Student: The target is a plant peptidylprolyl isomerase: MGVEKQVIRPGNGPQPRPGQKVTVHCTGYGKNGDLSQKFWSTKDPGQQPFEFTIGKGSVIKGWDEGVLGMQLGEVARLRCSPDYAYGPSGFPAWGIQPNSVLDFEIEVLSAK

The starting nanobody is: QVQLQESGGGLVQPGGSLRLSCAASGFTGPILLMGWFRQAPGKEREFVAASNLFGGTTNYADSVKGRFTISTDNAKNTVYLQMNSLNSGDTAVYYCAASTRLSSEIRREEVYDYWGQGTQVTVSS

Structure prediction before any mutation:
């Protein structure tokens, strides 16, 4: 239901505020309905940390709500229910089935 | 092999509409960015619109904002460009572009590693 967070490494800075630009590392899991199977990561070769405006609906809902609850420097695994990710449509081309729960391991690198 | 194939180009009168499609095939990992660029005769290729497929955000060139809409079919690895209220300044070859890397620089050609062959759009009375 929504997004559930499990802290892997606590942060030591403030939480982002809505409207800030947040930069994260992220690894996404849930390929073919399997929460142990990665479908993509900012740490893959040729990838880079991702910057987005938080709290403004510019990303999937699980990120908007989940990352708002994370401190700068925090690493957490966010479990997003389907309606907080890609919903009934899924993203089958990426191996994300309809109504998939997804996990994202996120590290908050900066918030400005 | 990786392939982007545009379709939907053609001749249209001013004020008319066209819908371009771009089907991606042969990719072994997720496509994270898809976009449209265009090149008019004698001009440099310019950004039109792009979608960050991971986060669901879109970006438009000022010259098309409000008239063009980019959308995707997540099941088919397909991106669309709905072009309304076309004018002679929209005449160009339209190229589909894709990246398997995430970047905030989605307006820049250098971000996109894969390109289609282009489809001609001609707006004339």
């Amino acid at each position: 239901m929504g997004v559930e967070k499990q802290v892997i490494r606590p942060g030591n800075g403030p939480q982002p505020r809505p409207g800030q630009k947040v930069t994260v590392h992220c690894t996404g899991y849930g390929k073919n309905g399997d929460l142990s199977q990665k479908f993509w990561s900012t740490k893959d070769p040729g990838q880079q940390p991702f910057e987005f405006t938080i709290g403004k609906g510019s990303v999937i809902k699980g990120w908007d709500e989940g990352v708002l609850g994370m401190q700068l420097g925090e690493v957490a695994r966010l479990r997003c229910s389907p309606d907080y990710a890609y919903g009934p449509s899924g993203f089958p081309a990426w191996g994300i089935q309809p109504n998939s729960v997804l996990d994202f391991e996120i590290e908050v690198l900066s918030a400005k | 092999q990786v392939q982007l194939q545009e379709s939907g180009g053609g001749l249209v009168q001013p004020g008319g509409s066209l819908r371009l499609s771009c089907a991606a095939s042969g990719f072994t990992g997720p496509i994270l960015l898809m976009g449209w660029f265009r090149q008019a005769p004698g001009k440099e290729r310019e950004f039109v619109a792009a979608s960050n497929l991971f986060g669901g955000t879109t970006n438009y060139a000022d010259s098309v904002k409000g008239r063009f809409t980019i959308s995707t079919d997540n099941a088919k690895n397909t991106v669309y460009l709905q072009m309304n209220s076309l004018n002679s300044g929209d005449t160009a070859v339209y190229y589909c572009a894709a990246s398997t890397r995430l970047s905030s620089e989605i307006r820049r050609e250098e971000v996109y590693d894969y390109w289609g062959q282009g489809t001609q759009v001609t707006v004339s009375s």

Tutor: Every structure and binding outcome here is computed, not measured.

Student: Numbering each chain sequentially, what happens with the binder mutations phenylalanine 54 to lysine, arginine 101 to asparagine and leucine 102 to isoleucine?

Tutor: This candidate scores below the start and has no reliable pose. In CDR2, Phe54 originally sits among the target's Phe39, Trp40, Trp63, Trp94 and Phe104. In CDR3, Arg101 meets target Gly46 and Gln47, and Leu102 meets Trp40 and Phe50. Burying a charge in that aromatic pocket is probably costly, but no mutation is isolated.

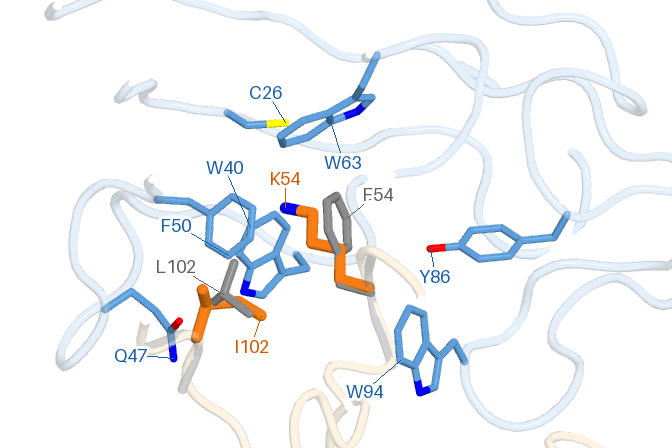
Phenylalanine 54 to lysine and leucine 102 to isoleucine, overlaid on the earlier pose near target Trp40, Phe50 and Trp63, with old side chains gray, new ones orange and target residues blue. Each close-up shows one of several predicted models, with close polar atoms joined by dashes; the text follows the consensus of the predictions, so the two can differ.

Student: And leucine 53 to methionine, in CDR2?

Tutor: Predicted binding is reduced, and the binder's placement becomes uncertain. Leu53 rests against target Phe91 and Trp94. Methionine is also hydrophobic, so these contacts offer no clear explanation.

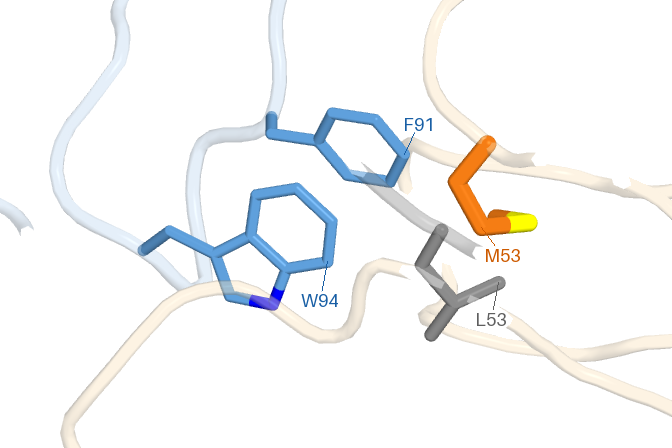
Leucine 53 to methionine, beside target Phe91 and Trp94.

Student: What about glycine 55 to alanine with threonine 100 to arginine?

Tutor: The candidate scores about level, so the start remains the current lead. Ala55 rests on target Ser58 and Val59, which glycine only grazes, but Arg100 loses threonine's hydrogen bond to target Gln47. Gains and losses may cancel.

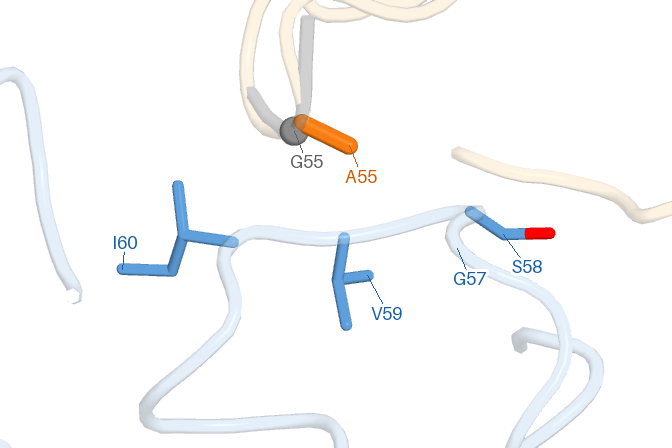
Glycine 55 to alanine near target Ser58 and Val59, with the old binder overlaid on the new pose.

Student: In CDR1, proline 30 to glycine and isoleucine 31 to valine?

Tutor: The modelled interface deteriorates, leaving no dependable pose. Pro30 lies against target Trp94, to which Ile31 makes a backbone hydrogen bond. Glycine may sacrifice both packing and loop rigidity, though valine could also contribute.

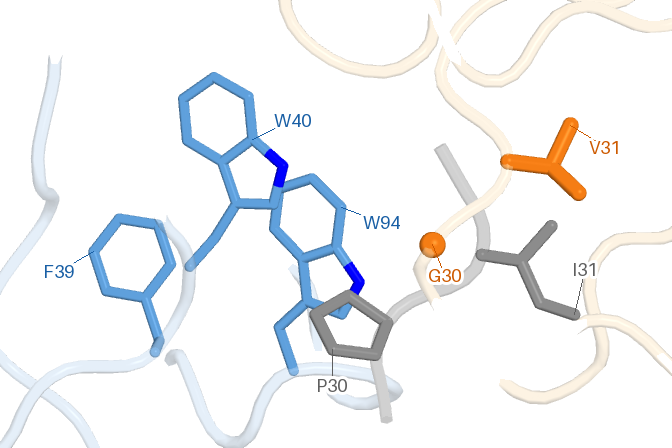
Proline 30 to glycine and isoleucine 31 to valine, near target Trp40 and Trp94.

Student: Asparagine 52 to arginine, in CDR2?

Tutor: It scores below the current lead, with no convincing placement. Asn52 only brushes target Phe50, and a long, charged side chain may fit poorly there.

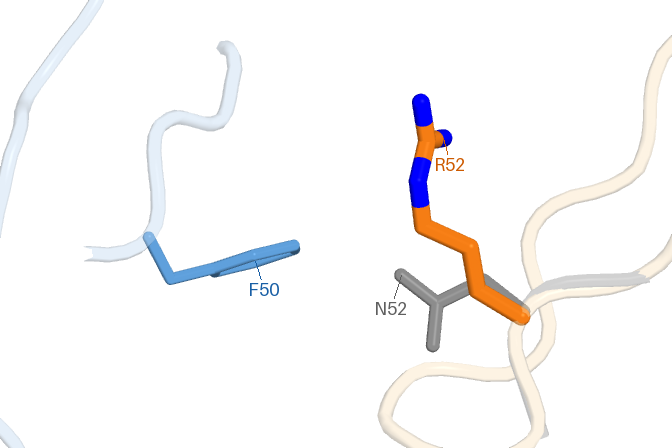
Asparagine 52 to arginine, overlaid on the earlier pose beside target Phe50.

Student: How does proline 30 to isoleucine fare?

Tutor: Predicted binding is improved, making this the current lead. Ile30 keeps proline's contact with target Trp94 and also reaches Trp40. Its branched hydrocarbon probably covers more of this aromatic surface.

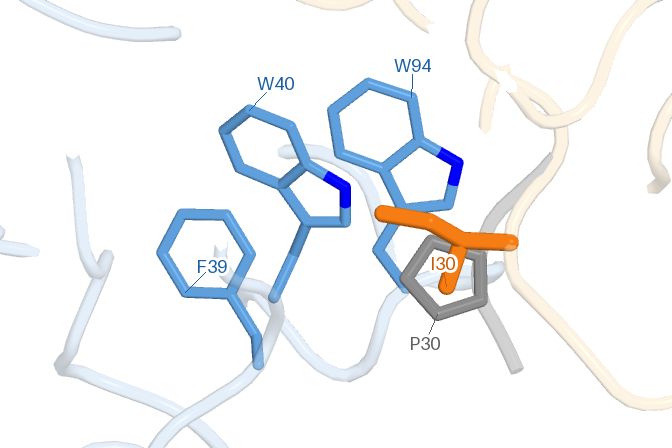
Proline 30 to isoleucine, near target Phe39, Trp40 and Trp94.

Student: Glycine 56 to leucine, in CDR2?

Tutor: The modelled interface deteriorates. Leu56 reaches target Ile60 and Tyr86, where glycine has no lasting contact. However, binder Ile30 loses target Trp40, and framework Asn74 loses hydrogen bonds to target Gly90 and Ala93. Those losses seem to outweigh the gain.

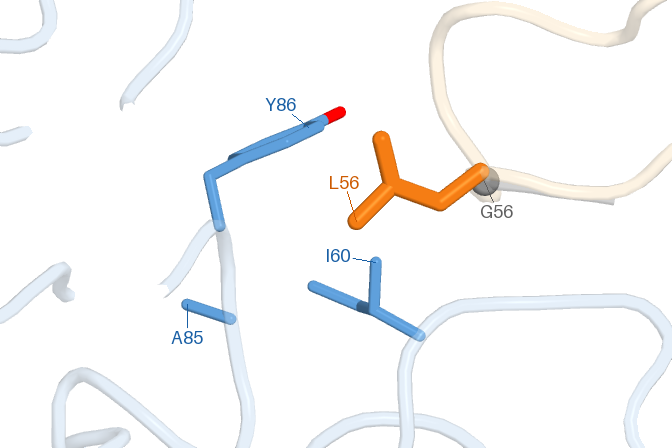
Glycine 56 to leucine, near target Ile60 and Tyr86.

Student: And glycine 55 to valine?

Tutor: Predicted binding is essentially unchanged, so it is not kept. Valine settles against target Val59, which glycine merely skims, but that apparently adds little by itself.

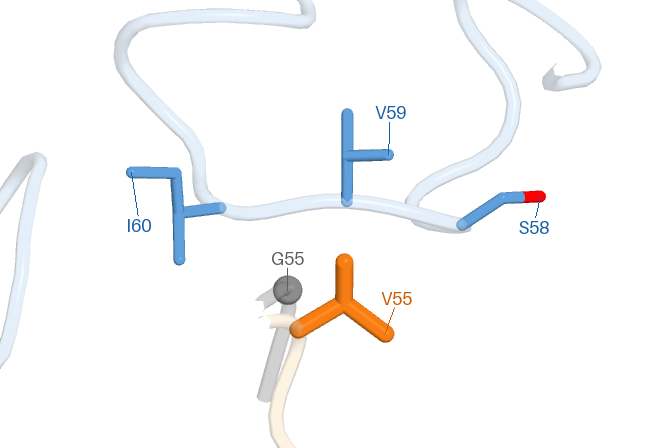
Glycine 55 to valine, beside target Ser58, Val59 and Ile60.

Student: What does leucine 53 to methionine do now that the binder has Ile30?

Tutor: It scores roughly even, and the current lead stays. Met53 touches target Phe91 and Trp94 just as leucine does. Given its earlier result, its effect seems to depend on the surrounding sequence.

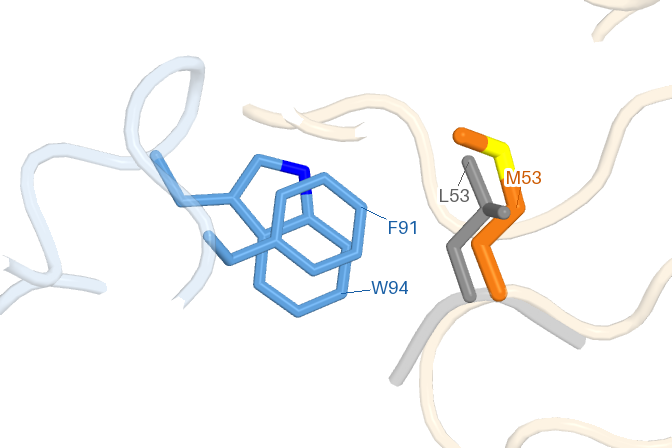
Leucine 53 to methionine, by target Phe91 and Trp94.

Student: Asparagine 52 to aspartate?

Tutor: Predicted binding is sharply reduced, and no trustworthy pose emerges. Asn52 has no persistent target contact here, so lost contacts cannot explain this. Since arginine also fares poorly, either charge may be unwelcome, or asparagine may support the loop's shape.

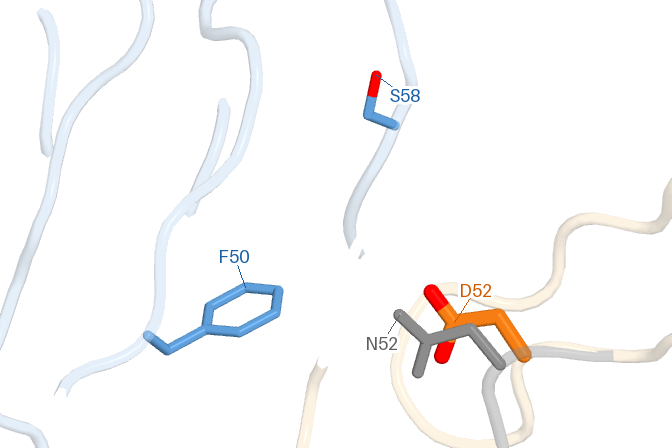
Asparagine 52 to aspartate, near target Phe50 and Ser58.

Student: Serine 104 to valine, in CDR3?

Tutor: The modelled interface holds about steady, and serine stays. Ser104 only grazes target Glu51, while valine lies against Phe50 and Phe52. Extra hydrophobic contact here brings no clear benefit.

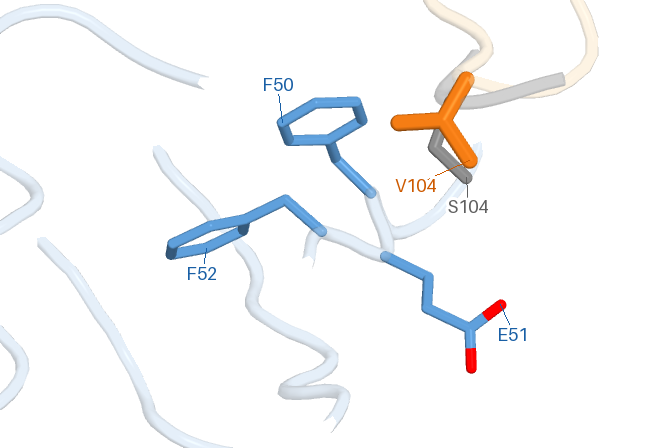
Serine 104 to valine, beside target Phe50, Glu51 and Phe52.

Student: What about glycine 29 to arginine, glycine 56 to leucine and leucine 102 to alanine?

Tutor: Together they score below the current lead, without a reliable pose. Neither glycine holds a target contact, while Leu102 covers target Trp40 and Phe50. Leu56 alone is already unfavorable in this background, so the others' roles are unclear.

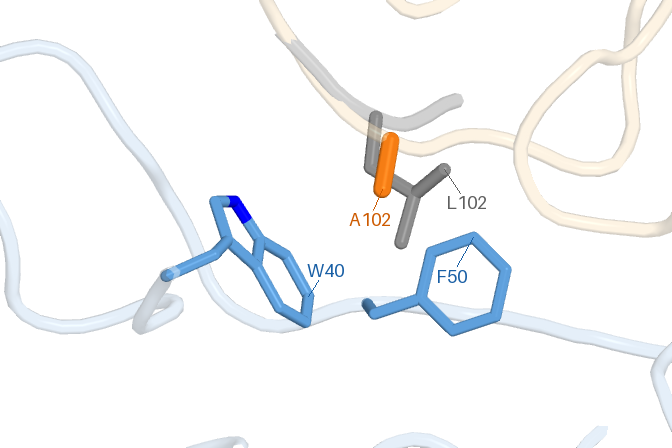
Leucine 102 to alanine, near target Trp40 and Phe50.

Student: Isoleucine 31 to threonine with threonine 100 to aspartate?

Tutor: Predicted binding is reduced, and the pose is unresolved. Ile31 lightly touches target Trp94, and Thr100 makes a backbone hydrogen bond with target Gln47. Added polarity or charge could unsettle either loop.

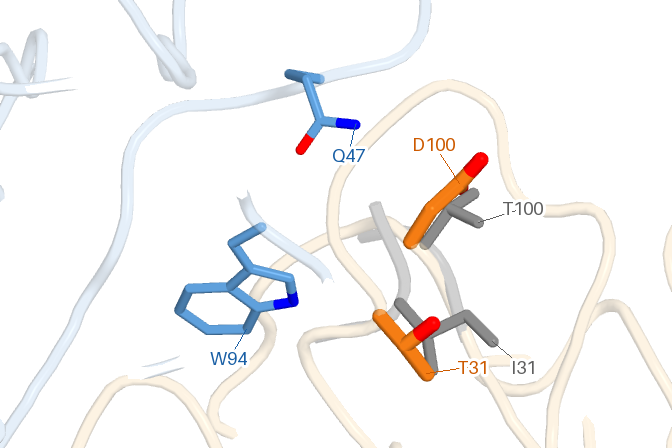
Isoleucine 31 to threonine and threonine 100 to aspartate, near target Trp94 and Gln47.

Student: Glycine 55 to tyrosine?

Tutor: This candidate scores below the current lead and cannot be placed with confidence. Gly55 skims target Val59 and Ile60. Valine is tolerated there, so an aromatic ring may simply be too large.

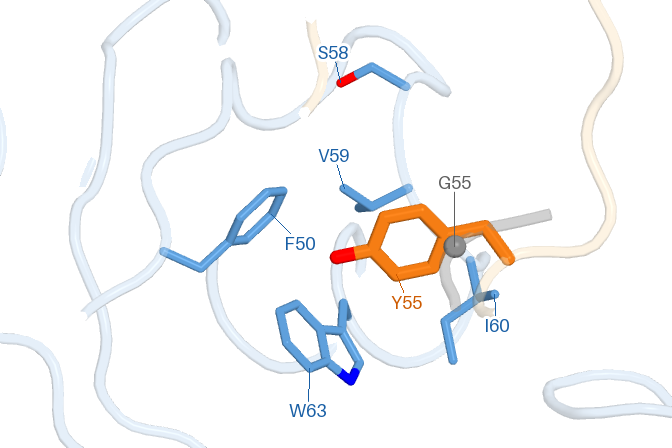
Glycine 55 to tyrosine, near target Phe50, Val59, Ile60 and Trp63.

Student: And glycine 55 to valine, glycine 56 to leucine and arginine 108 to leucine together?

Tutor: The modelled interface improves, and all three enter the current lead. Replacing glycines that contribute little contact, Val55 meets target Phe50 and Val59 and forms a backbone-to-backbone hydrogen bond with Ile60, while Leu56 covers Ile60 and Tyr86. Binder Leu102 regains a backbone hydrogen bond to target Gln47.

Neither CDR2 mutation helps alone, so they may cooperate in seating the loop. Position 108, in CDR3, has no stable target contact either way, but an indirect contribution remains possible.

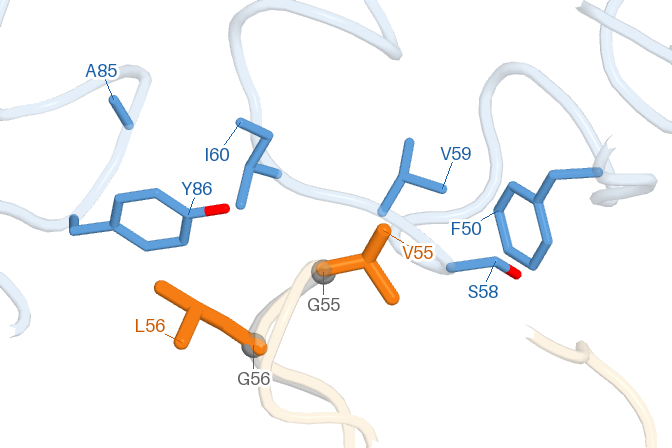
Glycine 55 to valine and glycine 56 to leucine, near target Phe50, Val59, Ile60 and Tyr86.

Student: Isoleucine 31 to leucine, threonine 100 to serine and serine 104 to aspartate?

Tutor: Predicted binding is reduced. Positions 31 and 100 keep their contacts, but Asp104 trades serine's hydrogen bond to the target Glu51 backbone for a salt bridge with target Lys21. It also sits near Glu51's negative charge, and binder Leu102 loses its bond to target Gln47. Repulsion and lost hydrogen bonds plausibly outweigh the salt bridge.

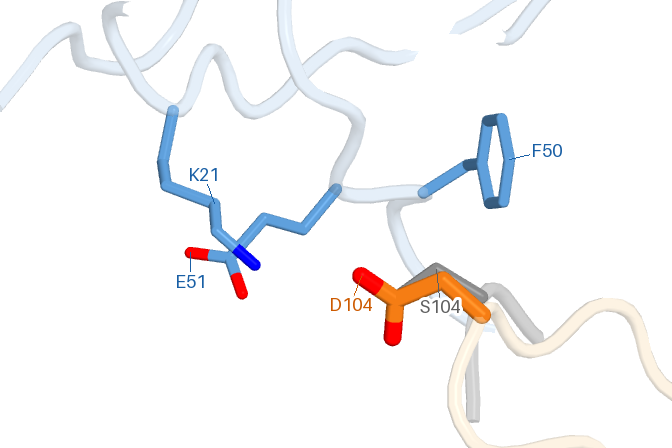
Serine 104 to aspartate, near target Lys21 and Glu51.

Student: Leucine 32 to alanine with valine 55 to glycine?

Tutor: The candidate scores far below the current lead, with no credible pose. Leu32, in CDR1, lies against target Trp40 and Trp94, and Val55 against Phe50 and Val59. Trimming both probably weakens both patches, though their shares cannot be separated.

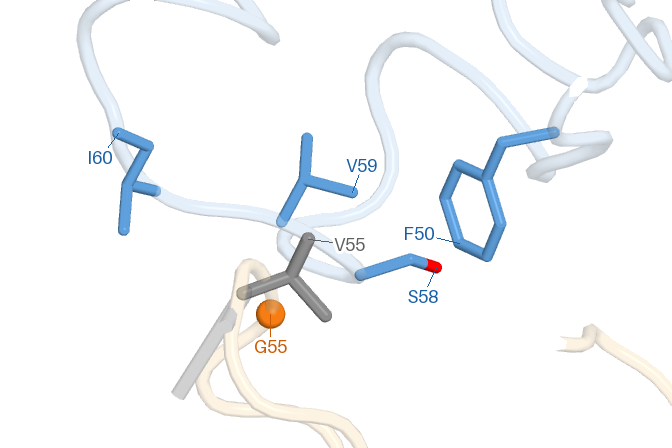
Valine 55 to glycine, beside target Phe50, Val59 and Ile60.

Student: Phenylalanine 54 to leucine?

Tutor: Predicted binding is improved, and this becomes the current lead. Leu54 gives up target Phe39 and Phe104 but keeps Trp40, Trp63, Trp94 and the backbone hydrogen bond to Tyr86. Binder Val55 now reaches target Trp63, suggesting that a smaller hydrophobic residue lets the loop fit more snugly.

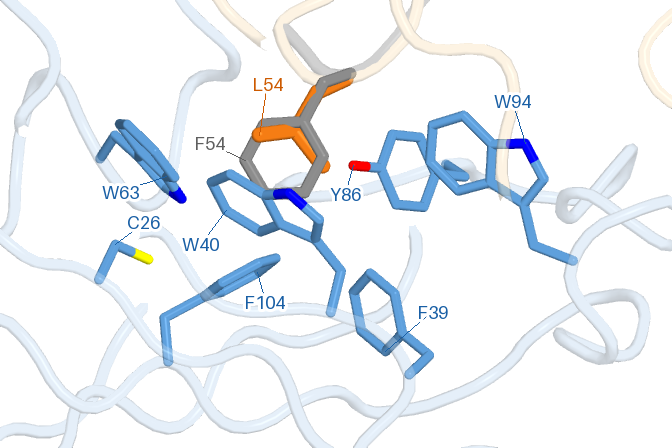
Phenylalanine 54 to leucine, among target Phe39, Trp40, Trp63, Tyr86, Trp94 and Phe104.

Student: Leucine 53 to methionine with leucine 102 to alanine?

Tutor: The pair scores above the current lead and is kept. Met53 retains leucine's contacts with target Phe91 and Trp94. Ala102 still touches target Phe50 but loses Trp40 and the bond to Gln47. Binder Ser104 regains its hydrogen bond to the target Glu51 backbone, while binder Leu54 loses target Trp94. These contacts do not readily explain the gain, and neither mutation can take sole credit.

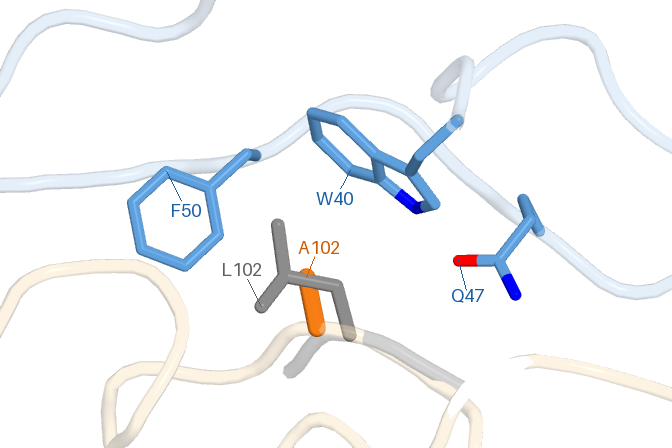
Leucine 102 to alanine, near target Trp40, Gln47 and Phe50.

Student: Which design comes out best overall?

Tutor: That last candidate, which scores far above the start and has a confidently modelled interface. It carries Ile30, Met53, Leu54, Val55, Leu56, Ala102 and Leu108: QVQLQESGGGLVQPGGSLRLSCAASGFTGIILLMGWFRQAPGKEREFVAASNMLVLTTNYADSVKGRFTISTDNAKNTVYLQMNSLNSGDTAVYYCAASTRASSEIRLEEVYDYWGQGTQVTVSS

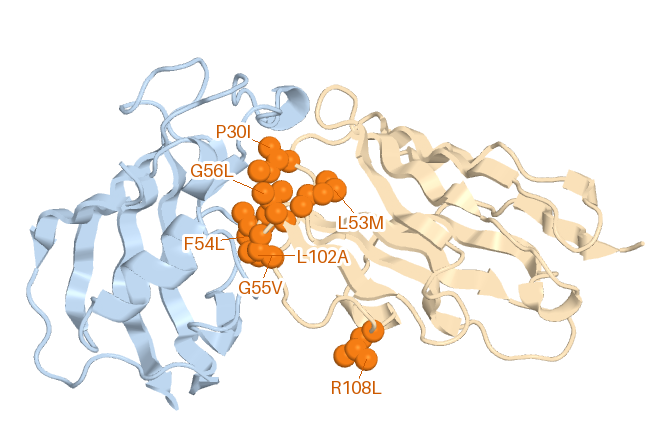
The final complex, with the target pale blue, the binder pale orange and side chains that differ from the start as orange spheres.

Student: What does this target want from a binder?

Tutor: The predictions favor medium-sized hydrophobic side chains against its aromatic surface. Binder Ile30 and Leu32 cover target Trp40 and Trp94, Met53 meets Phe91 and Trp94, and Leu54 occupies the pocket by Trp40 and Trp63. Binder Val55 and Leu56, favored when introduced together with Leu108, extend the packing to target Phe50, Val59, Ile60 and Tyr86. Alanine suffices at binder position 102 in this setting.

Hydrogen bonds involving backbone atoms accompany that packing: binder Ile31 to target Trp94, Leu54 to Tyr86, Val55 to Ile60, Asn74 to Gly90 and Ala93, Thr100 to Gln47, and Ser104 to Glu51.

The predictions disfavor charge at binder position 52, tyrosine at 55, and leucine at 56 beside Gly55. On the weaker evidence of combined mutations, they also discourage lysine at 54, aspartate at 100 or 104, glycine at 30, and shrinking 32 and 55 together.